# A minibinder against a Hymenobacter DUF3168 protein

## The starting design

The starting design is a 63-residue minibinder that lays three strands and a loop against its target, a DUF3168 domain-containing protein from Hymenobacter.

Target sequence: MPDQPPLDSGAARIFAYLEDVVKRYSPIAHFQIGYPDEQAGAGNTPYPQVFLEAEMQIGEERPGLDTYQVALHVLSLPAEHGTNEGTRLQAGILATTGGYVEELVEILRLEEELTDVKKVSAVSLTDVSTDQASGWRVEISFTYPSAVNREALWSRYTPA

Starting binder: SEETVDVLFEDGVIAEFTVRRPDNGLNFAVRRYRSPKSGDVYKVFFHFDSDDRVYMVIAVKIQ

Structure prediction before any mutation:
């Protein structure tokens, strides 16, 4: 069969964009996409890290403009923050990773193609994976134009 | 390659935009616009078809 033009996907663009943003954000040493039960543990994944949940919610604001909600886990370990007290160590990790969350959200607000960027929620996490990481699960919503490329569409669909 | 498109905003202002399909593979262009009448701020999305012509315009009020 003849080759088809590449499929443009809003979700694919959002995955790629979020990966690029996180990889260019120097405090984060590791990025991955997956399901929560696949989070790295007792292994070689460095911290601080971001885990993007592979499942996202996608809706339609209006024709041509879609809504997205994604969930990120921003996680770290005591050694990465230099704190040295038990409960204050946990609070320090949460404060620092919370700062990373706020900066990541601001970076998304600078994106020209996104609108209505909101931090929908942030829930603290402790004892994540066998690494016993701590941080935040943050839900972020925004809108993004439909990725449909009409040139590619008409190569795949014959109208009546 | 450039399209000139008039956009009518909800406050009655008509604004002219000159846009072209971006070189980065996106199917839309975006412009920021403040209405001189209302002061409202918009992001205006211009969607292109297969011949690089604008077929849909979406104005999103952001302020």
């Amino acid at each position: 069969m003849p080759d088809q033009p590449p499929l443009d996907s809003g979700a694919a663009r959002i995955f790629a964009y979020l990966e690029d943003v996180v990889k260019r954000y120097s405090p984060i040493a590791h990025f991955q996409i997956g399901y929560p039960d696949e989070q790295a543990g007792a292994g070689n994944t460095p911290y601080p890290q971001v885990f993007l949940e592979a499942e996202m919610q996608i809706g339609e604001e209006r024709p041509g403009l879609d809504t997205y909600q994604v969930a990120l886990h921003v996680l770290s370990l005591p050694a990465e923050h230099g704190t040295n007290e038990g409960t204050r160590l946990q609070a320090g990790i949460l404060a620092t990773t919370g700062g990373y969350v706020e900066e990541l959200v601001e970076i998304l607000r600078l994106e020209e193609e996104l609108t209505d960027v909101k931090k929908v929620s942030a829930v603290s996490l402790t004892d994540v994976s066998t690494d016993q990481a701590s941080g935040w699960r943050v839900e972020i919503s925004f809108t993004y134009p439909s990725a449909v490329n009409r040139e590619a569409l008409w190569s795949r669909y014959t109208p009546a | 390659s450039e399209e000139t498109v008039d956009v009518l905003f909800e406050d009655g202002v008509i604004a002219e935009f000159t846009v072209r399909r971006p070189d980065n593979g996106l199917n839309f262009a975006v412009r920021r616009y403040r209405s001189p009448k209302s002061g409202d701020v918009y992001k205006v999305f211009f969607h292109f078809d297969s011949d690089d012509r604008v077929y849909m315009v979406i104005a999103v009020k952001i302020q």

Every structure and binding outcome here comes from prediction, and none is measured.

In the binder's loop, R21 reaches target N149 and E151, while L26 and N27 meet target R13. On the strands, F28 rests against target E113, Y144 and P145, and K43 hydrogen-bonds to the backbone of a target loop. I58 and A59 lie beside target R62.

Mutations always refer to the binder, and each trial builds on the best design so far.

## The loop and the neighboring strands

Q: In trial 1, should I expect R21K+K43Q to leave binding intact, or change it?

A: Change it for the worse, by prediction. R21 has a hydrogen bond to target N149 and a salt bridge to E151, and K43 bonds to the backbone of target E111, E112 and L114. The variant has no reliable placement, so its contacts are unknown. Either mutation could be responsible, and neither is kept.

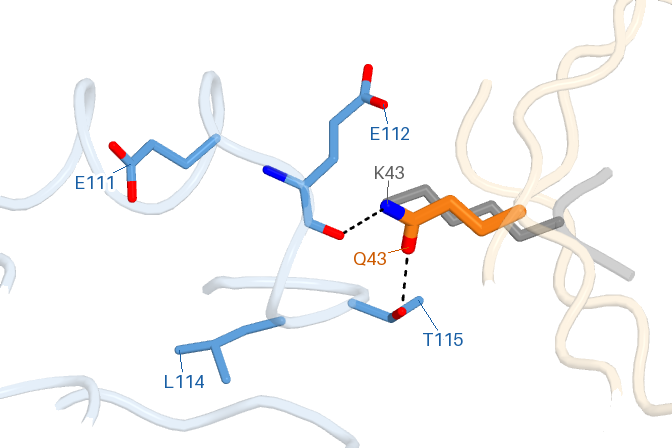
K43Q beside target E111, E112, L114 and T115, with the old side chain gray, the new one orange and target residues blue. Here and below, any dashes link polar atoms that lie close in one sampled model; the text counts only contacts that most of the models share.

Q: For trial 2, what is your best estimate of whether F28W+D49I+Y55T strengthens, weakens or preserves binding?

A: It strengthens binding, by this computed estimate, and all three mutations carry forward. W28 keeps phenylalanine's packing on target Y144 and P145, trades E113 for S146, and adds a backbone hydrogen bond to Y144. D49 and Y55 both give up target R150: I49 only grazes N149 and E151, and T55 has no lasting partner.

The pose also shifts. Binder N24 gains target Y17 and E113, N27 loses its hydrogen bonds to target R13, S146 and V148, and R21 ends up near target R13. Tryptophan's broader ring plausibly suits this surface, but its contribution cannot be separated from the others.

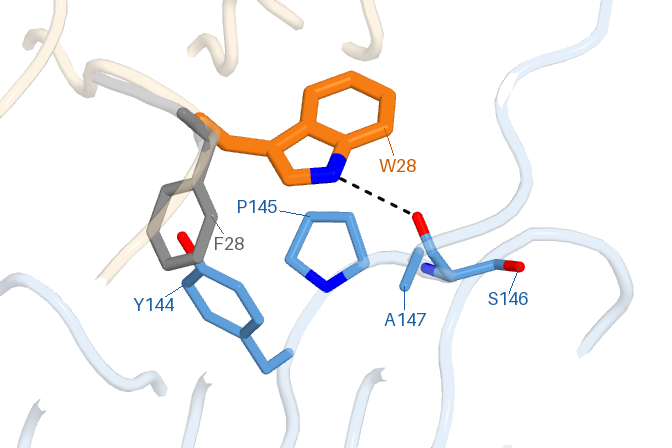
F28W near target Y144, P145, S146 and A147, with the old binder laid onto the new pose.

Q: What's the likely effect of R21K alone, in trial 3?

A: Likely a gain in predicted binding, and K21 is kept. In the shifted pose, arginine and lysine both put a positive charge near target R13, so the contacts do not explain the gain. Lysine's smaller charged group may simply be easier to accommodate.

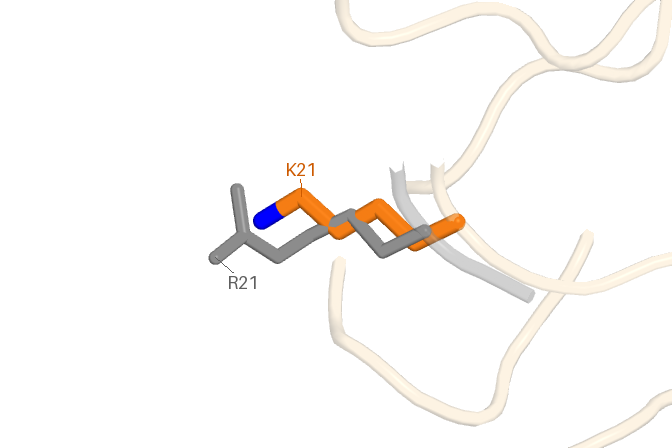
R21K, with no target residue close enough to be drawn.

Q: If trial 4 makes G25A+N27Q+I58V, would you call the result a stronger or weaker binder?

A: Much weaker, as modelled, with no dependable pose. G25 makes a backbone hydrogen bond to target R13, N27 now bonds to target D8 and packs on R13, and I58 covers target G64. Alanine restricts the backbone, glutamine lengthens the amide's reach and valine offers less surface. Any of these might matter, and all are dropped.

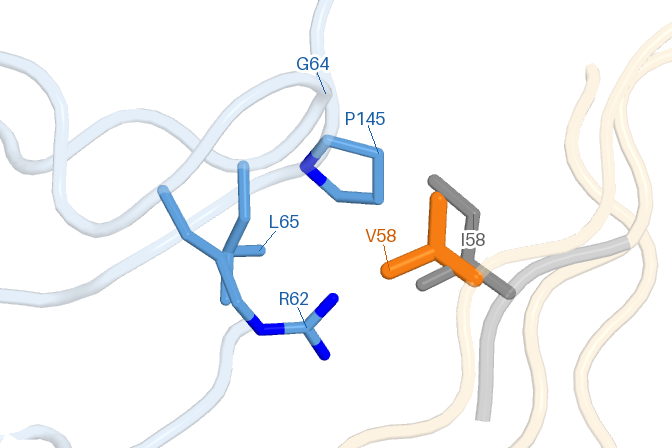
I58V near target R62, G64, L65 and P145.

Q: Is L26V+V30P+I62Q, in trial 5, expected to be affinity-enhancing or affinity-reducing?

A: Expected to be strongly reducing, and the complex becomes uncertain. L26 nestles among target R13, Y17, E113 and Y144, which the shorter valine may not span. V30 packs on target E113 from a strand, where proline would remove a backbone hydrogen-bond donor. Binder I62 only brushes target T115. The first two mutations are the likelier causes, though neither is isolated.

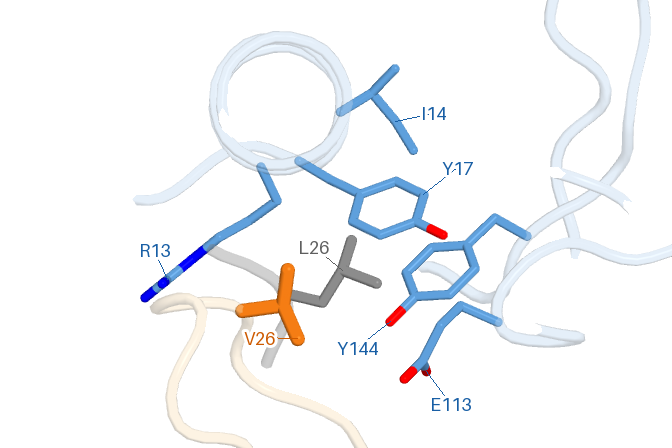
L26V among target R13, I14, Y17, E113 and Y144, with the variant laid onto the earlier pose.

## Target E112 and the helix bearing R13

Q: In trial 6, should I expect K43Q alone to preserve binding, or change it?

A: Change it, and the prediction is far worse, with no trustworthy pose. K43 hydrogen-bonds to the backbone of target E112 and L114 and packs on E112. Lysine's long, positively charged side chain suits backbone carbonyls in an acidic loop, and glutamine is shorter and neutral. This suggests K43Q also contributes to the loss in trial 1, although the pose differs there.

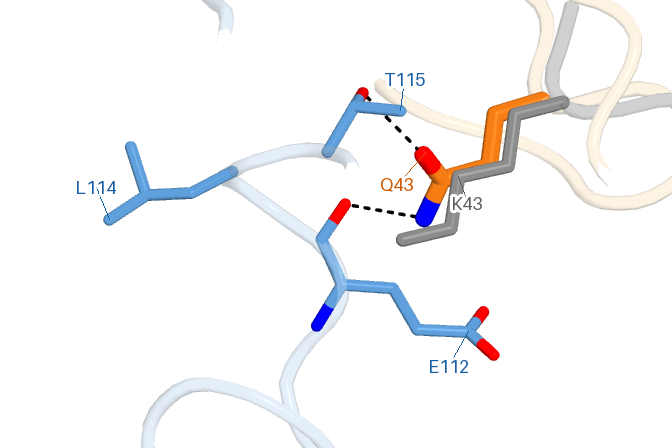
K43Q beside target E112, L114 and T115.

Q: For trial 7, would you estimate that L26N strengthens, weakens or preserves binding?

A: It weakens binding greatly, by this prediction, and leaves the placement unresolved. Leucine packs against the rings of target Y17 and Y144 and against R13 and E113. Asparagine has a similar outline but is polar, so shape alone seems insufficient at this position.

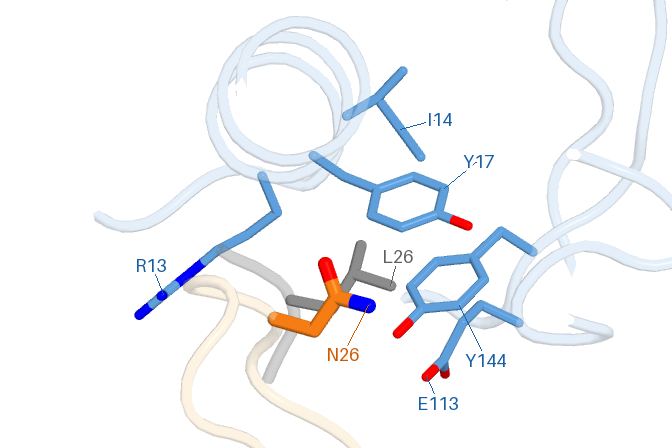
L26N among target R13, I14, Y17, E113 and Y144, with the variant laid onto the earlier pose.

Q: What's the likely effect of N24E+R32I+M56L in trial 8?

A: Likely a large loss in modelled binding, with no convincing complex. N24 packs on target Y17 and hydrogen-bonds to E113, which a glutamate could repel. Isoleucine cannot keep R32's salt bridge to target E112, while M56 has little contact with target A147 to lose. Both charge changes look unfavorable beside an acidic loop, but they are only tested together.

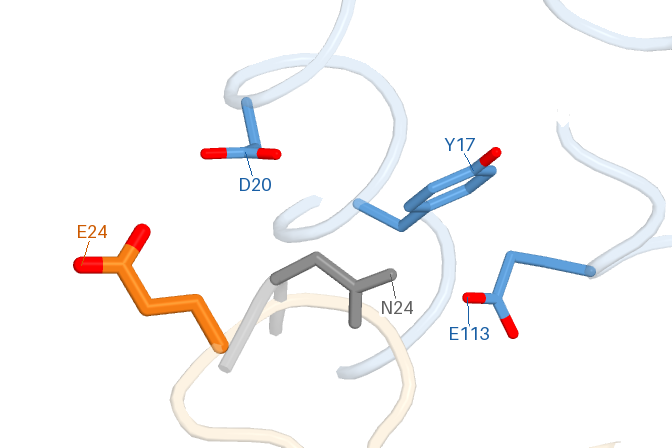
N24E near target Y17, D20 and E113, with the variant laid onto the earlier pose.

## The strands facing target G64, L65 and P145

Q: With V30T+I58F in trial 9, is the result a stronger or weaker binder?

A: Far weaker, in prediction, and its position on the target is in doubt. Threonine puts a hydroxyl where V30 packs on target E113, and phenylalanine puts a rigid ring where I58 meets target G64. Added polarity or crowding could each explain the loss.

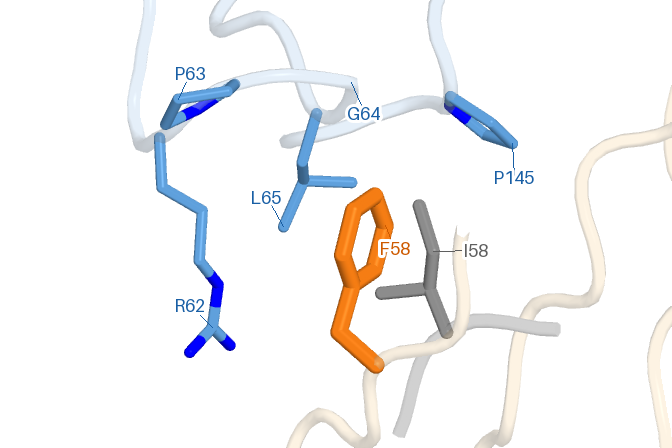
I58F near target R62, P63, G64, L65 and P145.

Q: Is trial 10, F45I+V60I, expected to enhance or reduce affinity?

A: Expected to reduce it sharply, with no settled pose. F45 lies against target Y144 and P145, and V60 against target L65. Both replacements are hydrophobic, so the trouble is probably shape: either the loss of a flat ring against proline or the extra bulk at position 60.

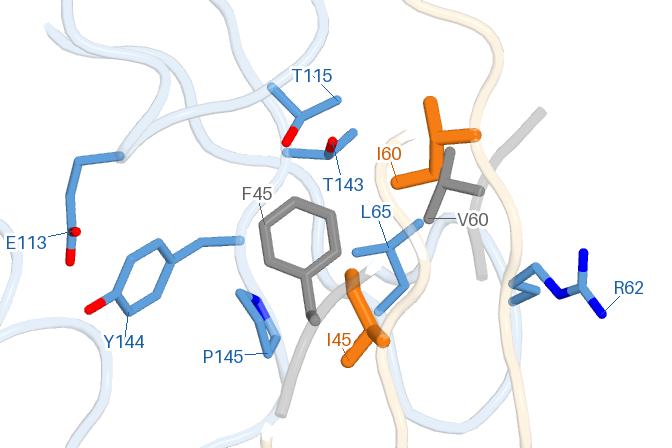
F45I+V60I near target R62, L65, E113, T115, Y144 and P145.

## Around target R13 and Y144, and along the edge strand

Q: In trial 11, should I expect N27E to leave binding as it is, or change it?

A: Change it, much for the worse in the model, which finds no firm placement. N27 hydrogen-bonds to target D8 and packs on R13. Glutamate might seem a good partner for that arginine, but it cannot ordinarily donate a hydrogen bond to D8 and may repel it. It is also longer than asparagine, like the glutamine in trial 4.

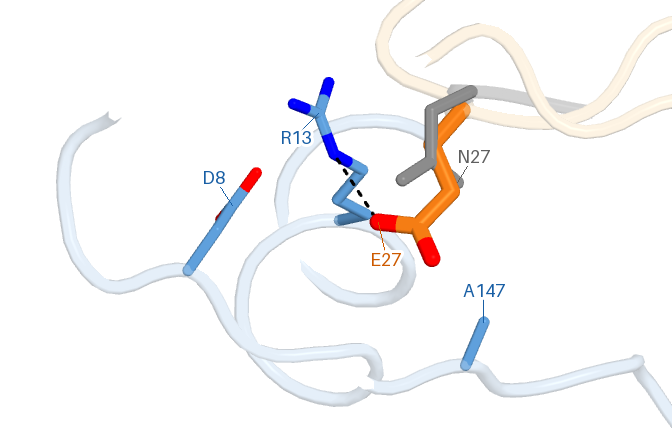
N27E near target D8, R13 and A147.

Q: For trial 12, what is your estimate of how L26M+I49L affects binding?

A: It weakens binding severely, by this computed estimate, and no pose is credible. Methionine stays hydrophobic but lacks the branch that leucine presents to target R13, Y17, E113 and Y144. I49 is at the fringe, near target N149 and E151. That makes L26M the likelier cause, without proving it.

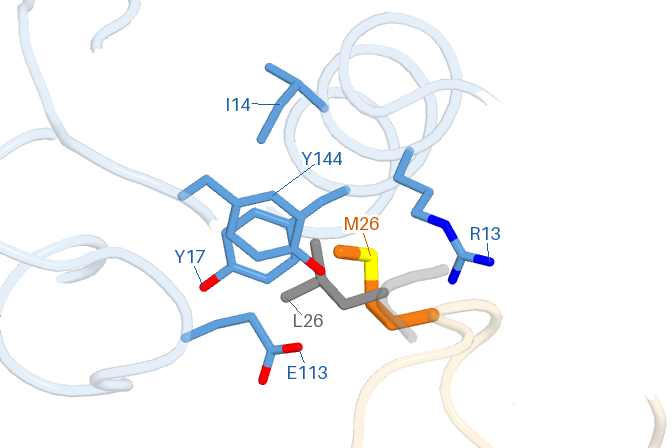
L26M among target R13, I14, Y17, E113 and Y144.

Q: What's the likely effect of W28Y+V60Y in trial 13?

A: Likely a steep drop in predicted binding, with the arrangement left unclear. W28 has a backbone hydrogen bond to target Y144 and covers the stretch from Y144 to A147. Tyrosine may cover less of it, while at position 60 it may be too large beside target L65.

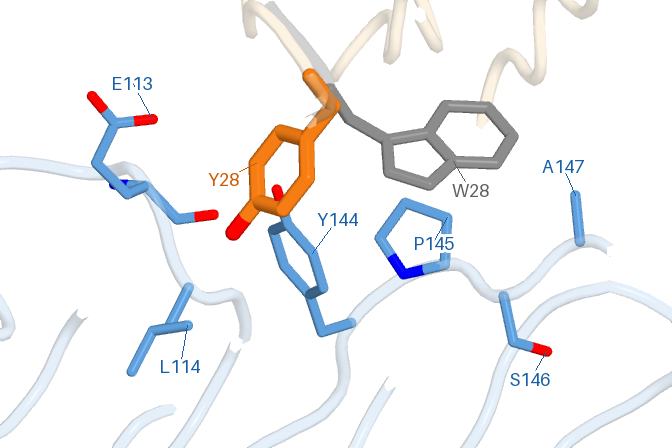
W28Y near target E113, L114 and Y144 to A147, with the variant laid onto the earlier pose.

Q: If trial 14 makes E3Q+A59M, would you call the result stronger or weaker?

A: Stronger, as predicted, and both mutations carry forward. Position 3 has no stable target contact before or after, and M59 keeps alanine's backbone hydrogen bond to target R62. Elsewhere, K43 gains a hydrogen bond to target T115. The mutated residues' own contacts do not explain the gain, so the effect may be indirect.

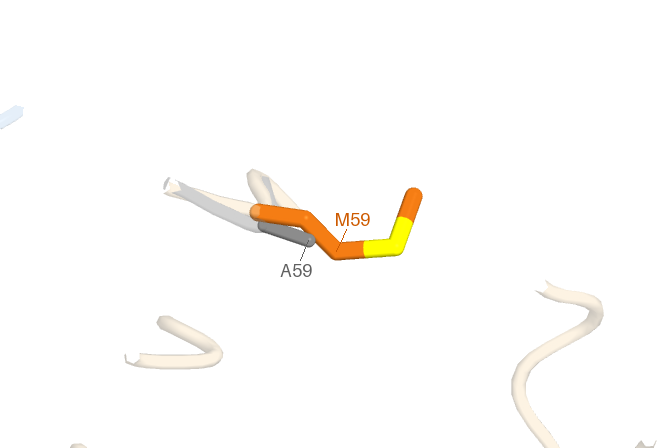
A59M, with no target residue close enough to be drawn.

Q: Is L26P, in trial 15, expected to be affinity-enhancing or affinity-reducing?

A: Expected to be heavily reducing, with no reliable fit. Proline constrains the loop and lacks leucine's reach toward target R13, Y17, E113 and Y144. Together with the valine, asparagine and methionine variants, this suggests a site that depends on both leucine's shape and its nonpolar surface.

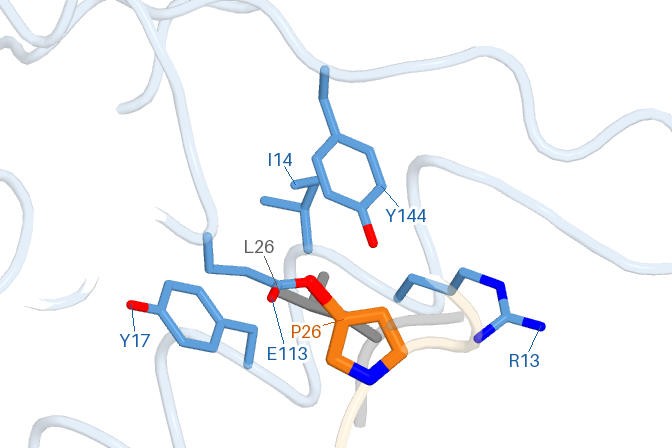
L26P among target R13, I14, Y17, E113 and Y144.

Q: In trial 16, should I expect G25W+F45Y+V60R to leave binding intact, or change it?

A: Change it, with a far worse prediction and an undetermined pose. Tryptophan adds bulk where G25's backbone bonds to target R13. Tyrosine adds a hydroxyl where F45 meets target Y144 and P145, and arginine brings charge to V60's contact with target L65. Their separate effects are unknown.

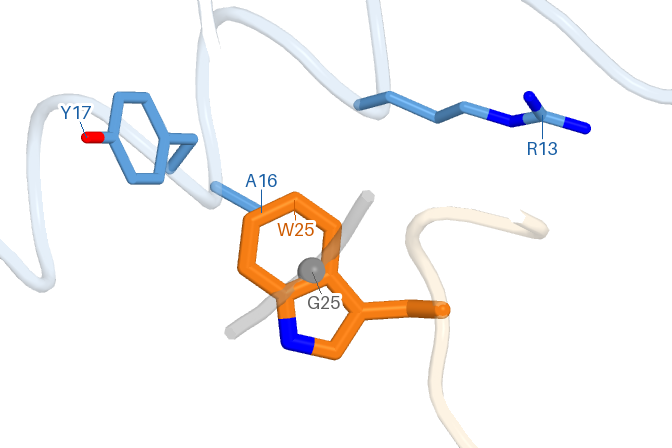
G25W near target R13, A16 and Y17.

## What this target wants

The best design is the one from trial 14, carrying E3Q+R21K+F28W+D49I+Y55T+A59M. It is predicted to bind far better than the start, and its modelled interface is confident.

Final binder: SEQTVDVLFEDGVIAEFTVRKPDNGLNWAVRRYRSPKSGDVYKVFFHFISDDRVTMVIMVKIQ

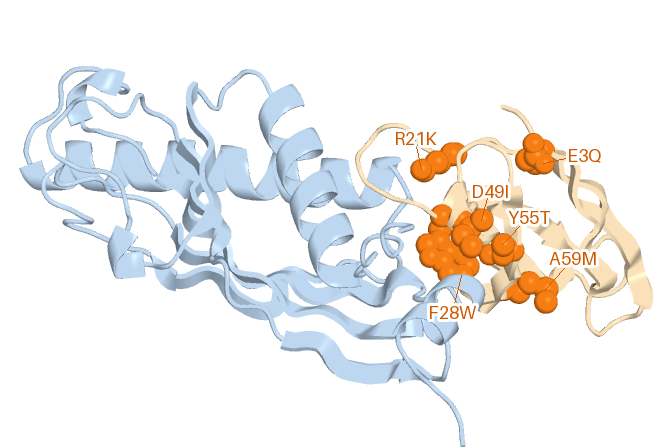
The final complex, with the target pale blue, the binder pale orange and side chains that differ from the start as orange spheres.

The clearest preferences come from single mutations. The predictions favor leucine at binder position 26, packed among target R13, Y17, E113 and Y144, and a short, neutral asparagine at 27 facing target D8. They favor lysine at 43, reaching the target's E112 to T115 loop, and lysine over arginine at 21.

Combined mutations give softer evidence. The favored design places aromatic W28 and F45 over target Y144 and P145, with compact hydrophobic V30, I58 and V60 against target E113, G64 and L65. It keeps G25 beside target R13, pairs N24 with target E113, and makes salt bridges from R32 and R53 to target E112 and E151.

The predictions argue against replacing L26, removing K43's charge or putting an acid at 27. More tentatively, they discourage any side chain at 25, extra bulk at 60 and added negative charge near target E112 and E113.